# Designing a minibinder for an anaerobic ribonucleotide reductase activator

The target is the anaerobic ribonucleoside-triphosphate reductase-activating protein from Bacillota, or possibly one domain of it. Its binding site consists mostly of loops, with a few residues from strands.

Target sequence: MLKYAGIIPDSTVDGPGIRTVIFMQGCIHDCPGCHNPQTHDINEGEEITPRELAKMVLQNLKSNHAGLTLSGGDPFLQDEELCEMLEFVKKRMPDLNIWAYTGYLFDEIKDSPMLKYLDVVVDGPFIMAKKSLKLIYCGSANQRLIDVKKTLAEGKIIELKVDRQGRIL

The starting binder has 76 residues: SFLDRFLELVARFLRTDDPDEKERLRREIARLMREAGIPEEFFVDPEEFAGFSEEEIVVRFLQQLRFSHLNYRQLR

Predicted structure:
Amino acid sequence: MLKYAGIIPDSTVDGPGIRTVIFMQGCIHDCPGCHNPQTHDINEGEEITPRELAKMVLQNLKSNHAGLTLSGGDPFLQDEELCEMLEFVKKRMPDLNIWAYTGYLFDEIKDSPMLKYLDVVVDGPFIMAKKSLKLIYCGSANQRLIDVKKTLAEGKIIELKVDRQGRIL
Amino acid sequence: SFLDRFLELVARFLRTDDPDEKERLRREIARLMREAGIPEEFFVDPEEFAGFSEEEIVVRFLQQLRFSHLNYRQLR
Repeated sequence: MLKYAGIIPDSTVDGPGIRTVIFMQGCIHDCPGCHNPQTHDINEGEEITPRELAKMVLQNLKSNHAGLTLSGGDPFLQDEELCEMLEFVKKRMPDLNIWAYTGYLFDEIKDSPMLKYLDVVVDGPFIMAKKSLKLIYCGSANQRLIDVKKTLAEGKIIELKVDRQGRIL
Repeated sequence: SFLDRFLELVARFLRTDDPDEKERLRREIARLMREAGIPEEFFVDPEEFAGFSEEEIVVRFLQQLRFSHLNYRQLR
């Protein structure tokens, strides 16, 4: 079973283009000033099977969607169950672009089985003192847009390059 | 709308060199954000938008709302 807090069908601020966003329920990071405190308690949110969540995602995605984003609490707390959901989705849409937000650093999650489904991980906790309006897709300057496939292939962190409009370079 | 008024005030702020007018506009922008329910720790200084297009301002402002308390209303 998966726990999620909600779905935003058409977001323009959680990755490039229009994306469906799933806000997962459950987080252990306890970041001071976290903006999603209602997603921290694993005893709250909605229960759903990986297959039913995949079905909701596939029904939401339209030809004008650029991808899927996993956010909320921390998706990596449920990474094994999310693999089942993502496998189902990728079987129908093998080229789907998938982003995930996490409060972990990449080195803490580099062995997660979920990484093979992801194109980009935005890693690092939100830090209020490093908040900046000049950032795109990140809340604070310590967070990184990690190109997962290149990072795994090269064995070192490779960050995505983005222009001021949020286009991938 | 809120976004239309916000963008109008930011544009006026960035265009003027009068420090008294800038301060008045900062207060007006802060009032607009307060009325919209944005917590004060997420208020923006419009000077941070210098050199950005209107589209770039909208994306970054809406992104900021995702990291503020307002974003939780959509998750309920």

All structures and binding effects described here are computed, and none has been measured. Each mutant is compared with the reference, the best design up to that point. The first reference is the starting binder, which the model cannot place on the target with confidence.

## Helix 3 and its flanking loops

What happens with V59F/R73Q, one edit in the binder's helix 3 and one in the loop after it? Predicted binding is stronger, and this mutant becomes the reference. A credible pose appears, with Phe59 lying against the target's Val13, Ile136 and Tyr137, while Gln73 only grazes the target's Ile8. A broad ring suits such a hydrophobic patch, so Phe59 is the likelier cause, although the edits are not tested separately.

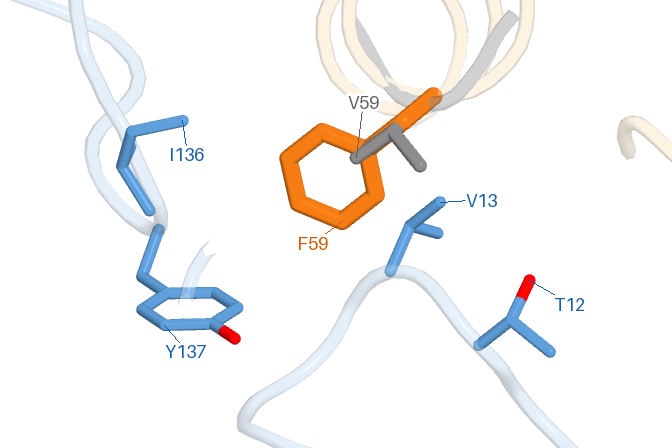
V59F beside target Thr12, Val13, Ile136 and Tyr137, with the old side chain gray, the new one orange and the target's residues blue. Only one of the repeated predictions is pictured each time, with dashes for its possible hydrogen bonds; the text counts only contacts that most of the models share.

Does F67W, a larger ring in helix 3, make a difference? Predicted affinity is about the same, so the reference stays. Phe67 rests on the target's His35, Phe126, Cys138 and Gly139, and tryptophan exchanges Phe126 for Tyr101 while keeping the rest. Either aromatic seems to fit.

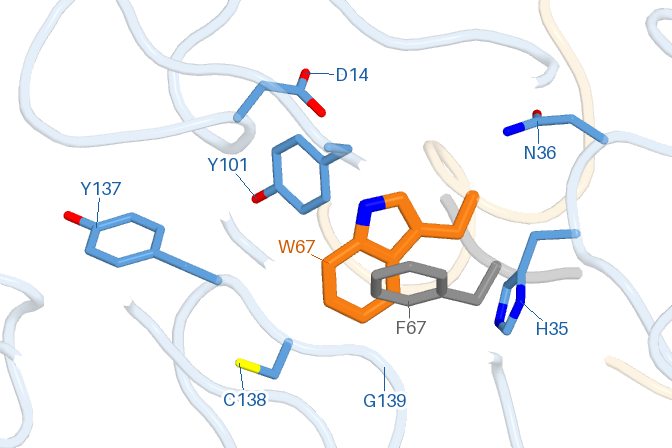
F67W among target Asp14, His35, Asn36, Tyr101, Tyr137, Cys138 and Gly139.

How does F49Y/F59S/R66F/F67H fare, with one edit in the loop before helix 3 and the others within it? It is expected to be a far weaker binder, and it is dropped. No reliable pose remains. In the reference, Phe49 touches the target's Leu133, Phe59 and Phe67 cover their patches, and Arg66 forms a salt bridge with the target's Asp14. Making those rings more polar or removing them, while also deleting the charge, probably costs too much, but no single edit can be blamed.

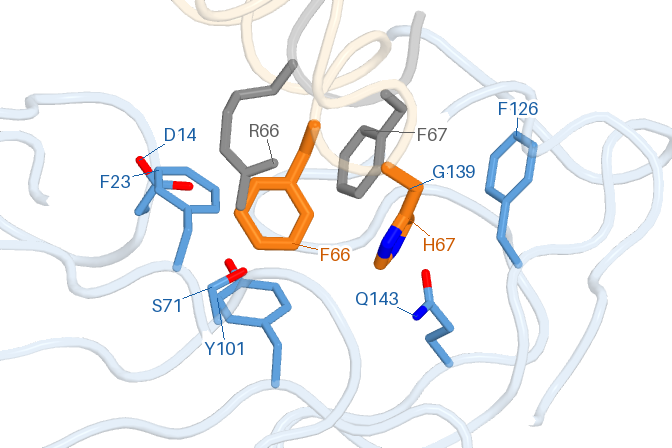
R66F and F67H with target Asp14, Phe23, Ser71, Tyr101, Phe126, Gly139 and Gln143.

What about R66K alone? This mutant outperforms the reference in silico and replaces it. Arg66 packs against the target's Val13 and Phe23 and hydrogen-bonds to its Ser71. Lysine gives up Phe23 and Ser71 but keeps Val13 and the Asp14 salt bridge, and it reaches the target's Tyr101. Elsewhere, the binder's Pro39 and Glu41 meet target His35, and its Arg60 meets target Leu133. The slimmer cation may let the whole binder settle more closely.

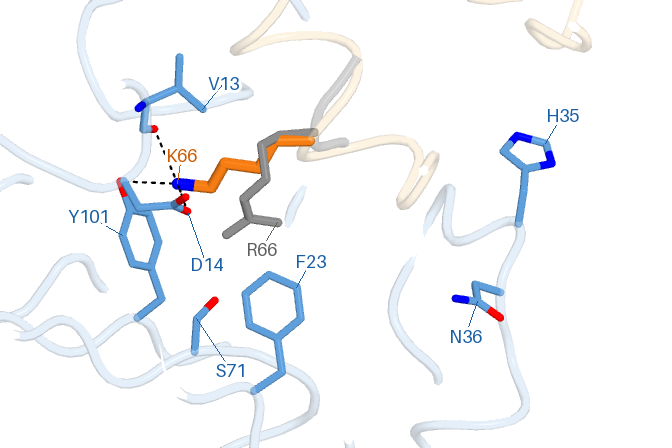
R66K surrounded by target Val13, Asp14, Phe23, His35, Asn36, Ser71 and Tyr101.

What does P39T/E48W do to the loop before helix 3? Predicted binding is much weaker, and the reference stands. Pro39 lay against the target's His35 and Glu48 against its Leu133, but now the binder has no trustworthy pose. Losing proline's rigidity or adding tryptophan's bulk could each unsettle the loop.

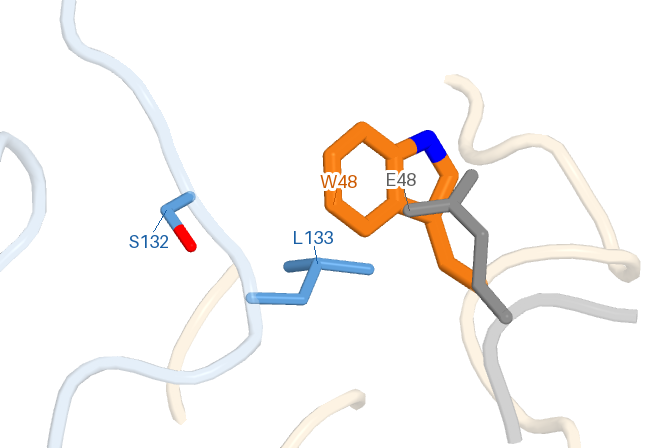
E48W next to target Ser132 and Leu133.

And F67W/H69G, which pairs the tryptophan with a glycine just past helix 3? Predicted affinity is higher, and both edits are carried forward. Compared with Phe67 in this reference, Trp67 gains the target's His35 and loses Tyr137. His69 touched the target's Cys34 and Asn36, whereas Gly69 makes a backbone-to-backbone hydrogen bond with His35, which the binder's Pro39 and Glu41 release. Since F67W alone was neutral earlier, the gain plausibly comes from glycine's flexibility or from the combination.

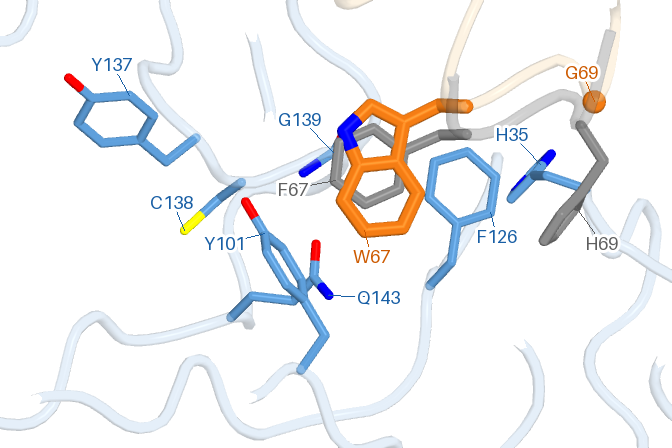
F67W and H69G with target His35, Tyr101, Phe126, Tyr137, Cys138, Gly139 and Gln143.

## The C-terminal tail and the loop before helix 3

Where does L62I/S68A/L75F/R76Q lead, with two edits in helix 3 and two in the tail? The mutant is expected to be a stronger binder and becomes the reference. Ile62 packs against the target's Val13, which leucine only brushed. Gln76 hydrogen-bonds to the target's Ser11 and Thr12, where arginine had no lasting contact, and the binder's Tyr72 now engages target Ile8 and Asp14. Position 68 still just skims target His35, and position 75 stays clear of the target. Closer packing and an amide suited to hydroxyl partners may both help, though neither is isolated.

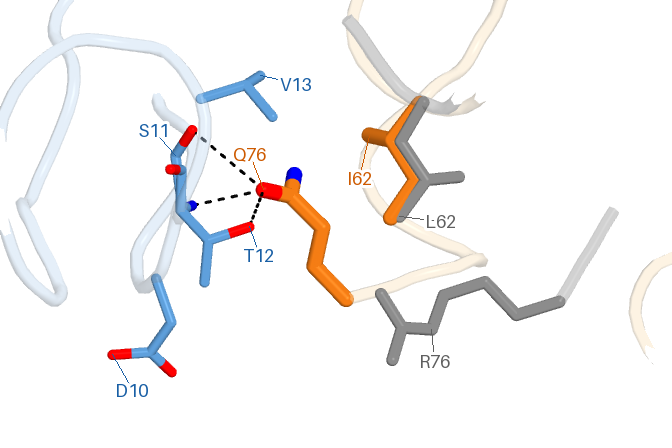
R76Q and L62I near target Asp10, Ser11, Thr12 and Val13, with the old binder laid onto the new pose.

What follows from F42I/F52V, both in the loop before helix 3? It underperforms badly in silico and is discarded. Phe42 covered the target's Phe126, Met128 and Lys131, and Phe52 lay against its Arg164. Neither replacement keeps a steady contact, and the binder's Glu41, Glu48 and Phe49 lose their packing too. The shorter, branched side chains apparently lack the reach to hold this loop down.

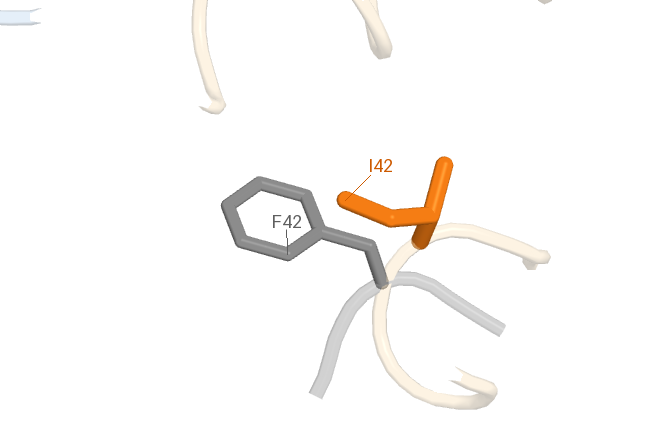
F42I, with the old binder laid onto the new pose and no target residue close enough to draw.

Does V44A, in the same loop, matter? Predicted binding is essentially unchanged, and Val44 stays. Both side chains touch the target's Leu133, so a methyl group seems sufficient here.

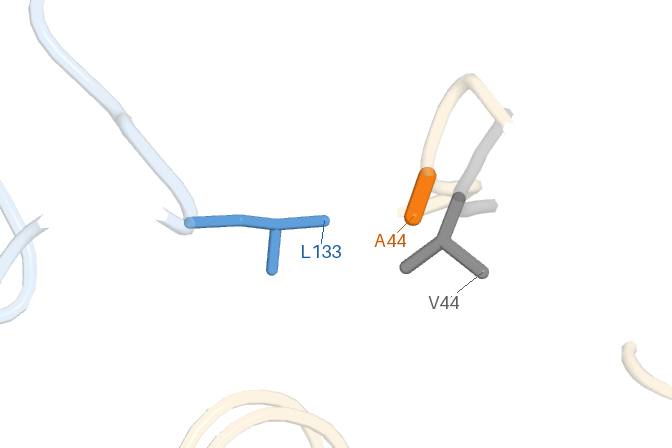
V44A beside target Leu133.

## The N-terminus

What comes of S1G, at the binder's first residue? It performs about as well as the reference in silico and is not kept. Neither serine nor glycine has a stable contact with the target, which fits the lack of effect.

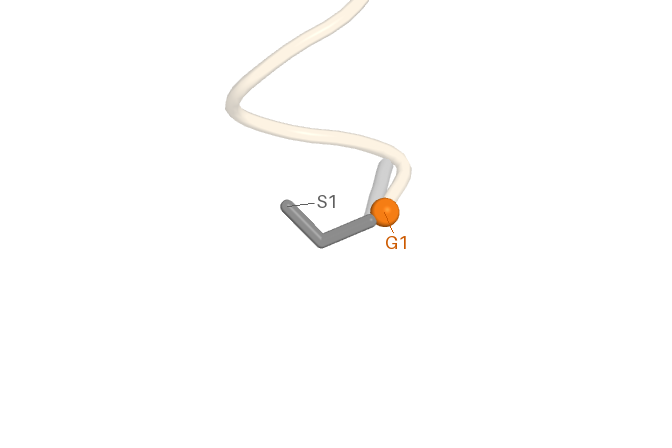
S1G, with no target residue near enough to show.

## Positions 56, 67 and 73

How does helix 3 respond to E56Q/W67I? Predicted affinity is far lower, so the reference holds. Glu56 forms a salt bridge with the target's Arg164 and a hydrogen bond with its Gln165, but neutral glutamine hardly reaches either. Ile67 keeps the target's Phe126 and Gly139 and a backbone hydrogen bond to His35, yet loses tryptophan's packing on His35, Tyr101, Cys138 and Gln143. Both the missing charge and the smaller surface are plausible causes.

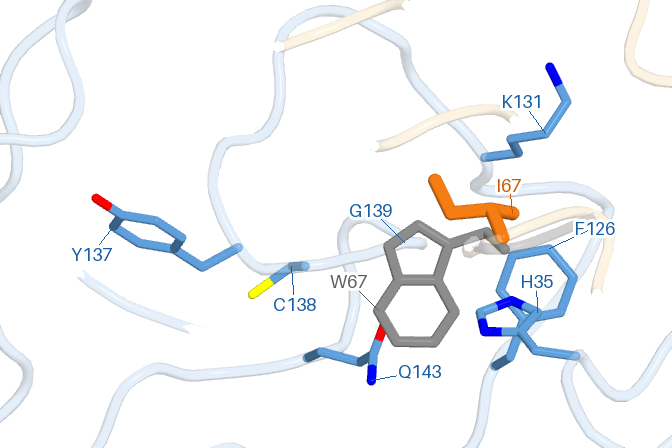
W67I among target His35, Phe126, Lys131, Tyr137, Cys138, Gly139 and Gln143.

What if the edits are E56D/Q73R, shortening the acid and restoring the tail's arginine? The mutant is expected to be a weaker binder and is set aside. Asp56 loses the salt bridge to target Arg164 and only grazes Gln165, suggesting that charge needs sufficient reach. Arg73 trades packing on the target's Ile8 for contact with Pro9 and a hydrogen bond to the Ile7 backbone.

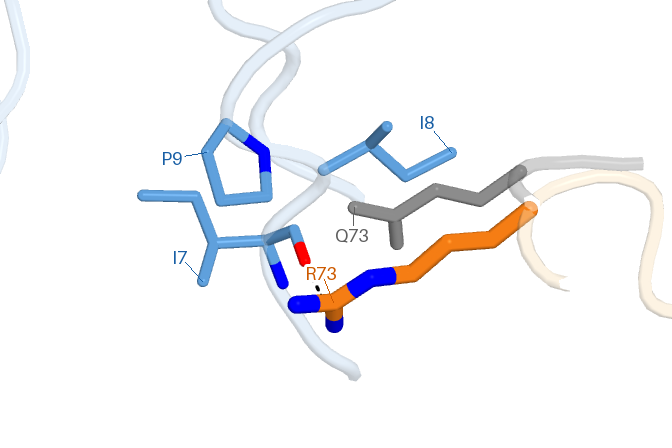
Q73R alongside target Ile7, Ile8 and Pro9.

And E56T/Q73E at the same positions? Predicted binding is weaker, leaving the reference in place. Thr56 has no steady partner, and the binder's Gly51 and Phe49 let go of target Arg164 and Leu133, respectively. Glu73 rests on target Ile8 just as glutamine does. Every mutant that replaces Glu56 loses the salt bridge and fares worse in silico, which implicates that position, although it never changes alone.

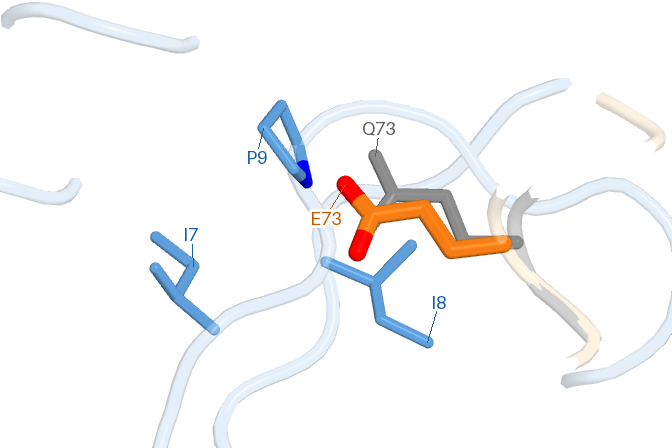
Q73E with target Ile7, Ile8 and Pro9.

## Helix 2, helix 3 and their neighboring loops

What is the effect of I29H/L70V, in helix 2 and the tail? Predicted affinity is higher, and this mutant takes over as the reference. Neither position holds a contact with the target before or after, and the binder's Gln64 even loses its packing on target Leu133. The contacts do not explain this gain.

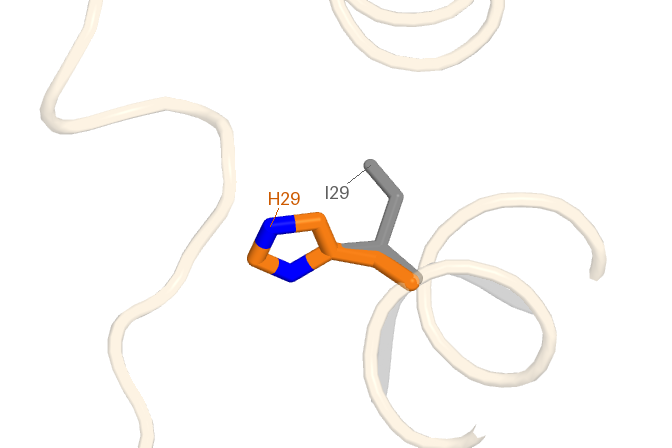
I29H, with no target residue within drawing range.

How does F49V/R60A compare, trimming a loop residue and a helix 3 residue? Predicted binding stays about level, and the edits are not adopted. Phe49 and Arg60 both packed against the target's Leu133, with arginine also hydrogen-bonding to its backbone, and their replacements only skim it. New contacts may compensate: the binder's Gln64 returns to Leu133, while its Glu41 and Gly69 make backbone hydrogen bonds with target Lys131 and His35, respectively.

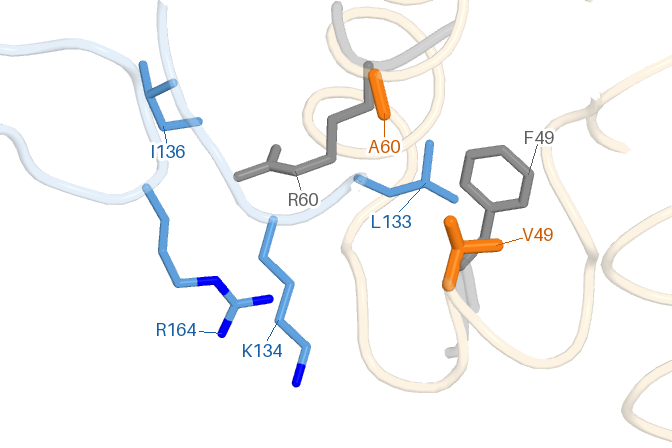
R60A and F49V near target Leu133, Lys134, Ile136 and Arg164.

What about F59L/K66S, both in helix 3? This is expected to be a much weaker binder, and it is not retained. Leu59 still touches the target's Val13 and Ile136 but misses Tyr137. Ser66, short and uncharged, loses lysine's salt bridge to target Asp14 and hydrogen bond to Tyr101. The binder's Tyr72 and Gln76 also lose some packing. Either edit, or both, could account for the drop.

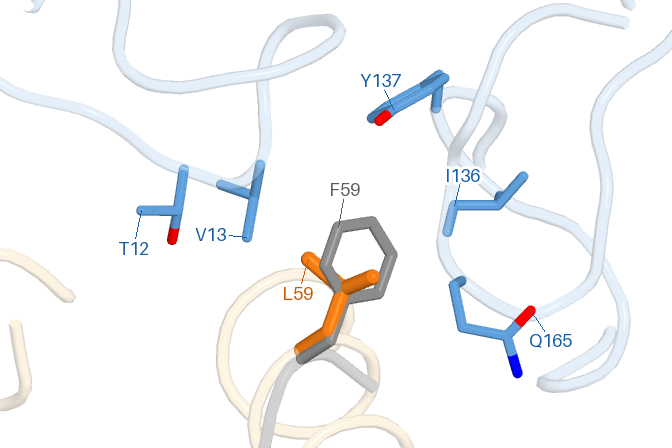
F59L with target Thr12, Val13, Ile136, Tyr137 and Gln165.

Does Q73K, adding a positive charge to the tail, shift anything? Predicted affinity hardly moves, so Gln73 remains. Lysine lies against the target's Ile8 as glutamine and glutamate do, suggesting that this contact relies on the side chain's carbon stem more than its tip.

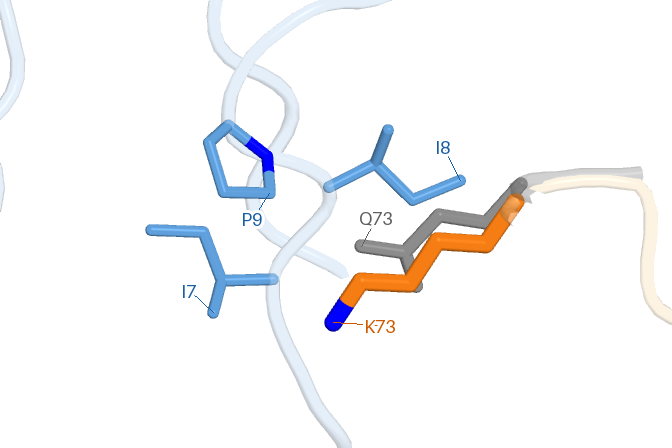
Q73K next to target Ile7, Ile8 and Pro9.

What happens with R60Y/Y72D, in helix 3 and the tail? The mutant underperforms by a wide margin in silico, and the reference is unchanged. Tyr60 leaves the target's Leu133 for Lys134, Ile136 and Arg164, and the binder's Glu48 and Phe49 also lose Leu133. Tyr72 covered the target's Ile8, Val13, Asp14 and Phe23 and hydrogen-bonded to Asp14, whereas Asp72 just brushes Val13. Replacing that ring with an acid near another acid is a likely cost, though Tyr60 may also disturb the pose.

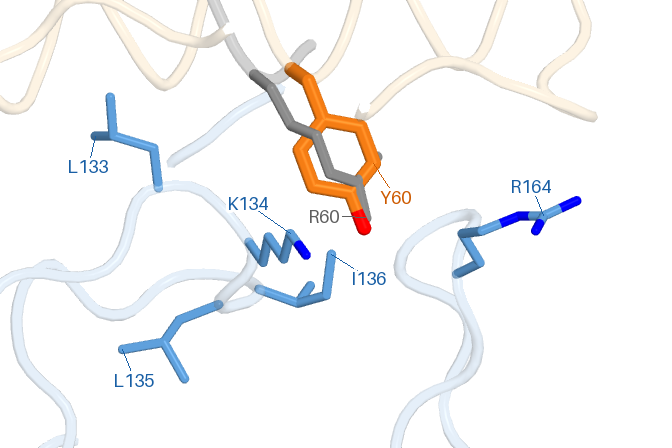
R60Y among target Leu133, Lys134, Leu135, Ile136 and Arg164.

## What the target wants

The best design overall is the reference established by I29H/L70V. It is expected to be a far stronger binder than the start, and its interface is modelled with confidence.

Its sequence is: SFLDRFLELVARFLRTDDPDEKERLRREHARLMREAGIPEEFFVDPEEFAGFSEEEIVFRFIQQLKWAGVNYQQFQ

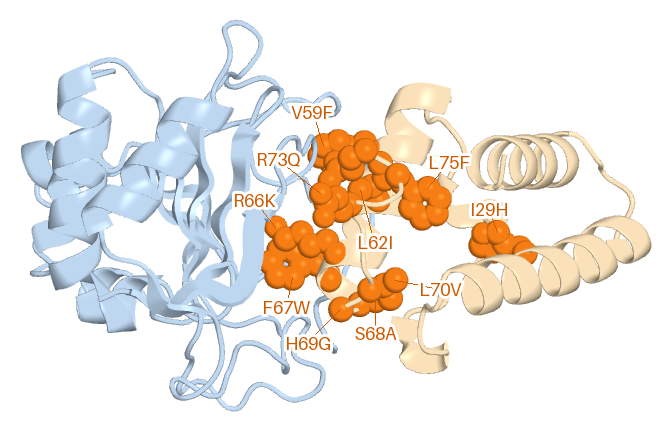
The whole final complex, with the target pale blue, the binder pale orange and side chains that differ from the start as orange spheres.

The predictions favor an interface built on helix 3, with these caveats in mind: most edits come in groups, and individual roles are largely inferred. The binder's Phe59 covers target Val13, Ile136 and Tyr137, with Ile62 adding hydrophobic packing on Val13. Position 67 calls for a large aromatic against target His35, Tyr101, Phe126, Cys138 and Gly139. Long charged side chains flank these rings: Glu56 pairs with target Arg164, and Lys66, preferred over arginine, pairs with target Asp14. The binder's Gln63 hydrogen-bonds to the backbone of target Leu135 and Tyr137, though it is never varied.

In the binder's loops, the predictions favor Phe42 against target Phe126 and Met128, Phe52 against target Arg164, and Tyr72 beside target Asp14, with a flexible Gly69 and a polar Gln76 that reaches target Ser11 and Thr12. Binder positions 1, 44 and 73 tolerate some change, as does trimming 49 and 60 together. The predictions argue against replacing the key rings with smaller aliphatic or polar side chains, shortening or neutralizing the salt-bridge partners, and changing Pro39 and Glu48 together to threonine and tryptophan.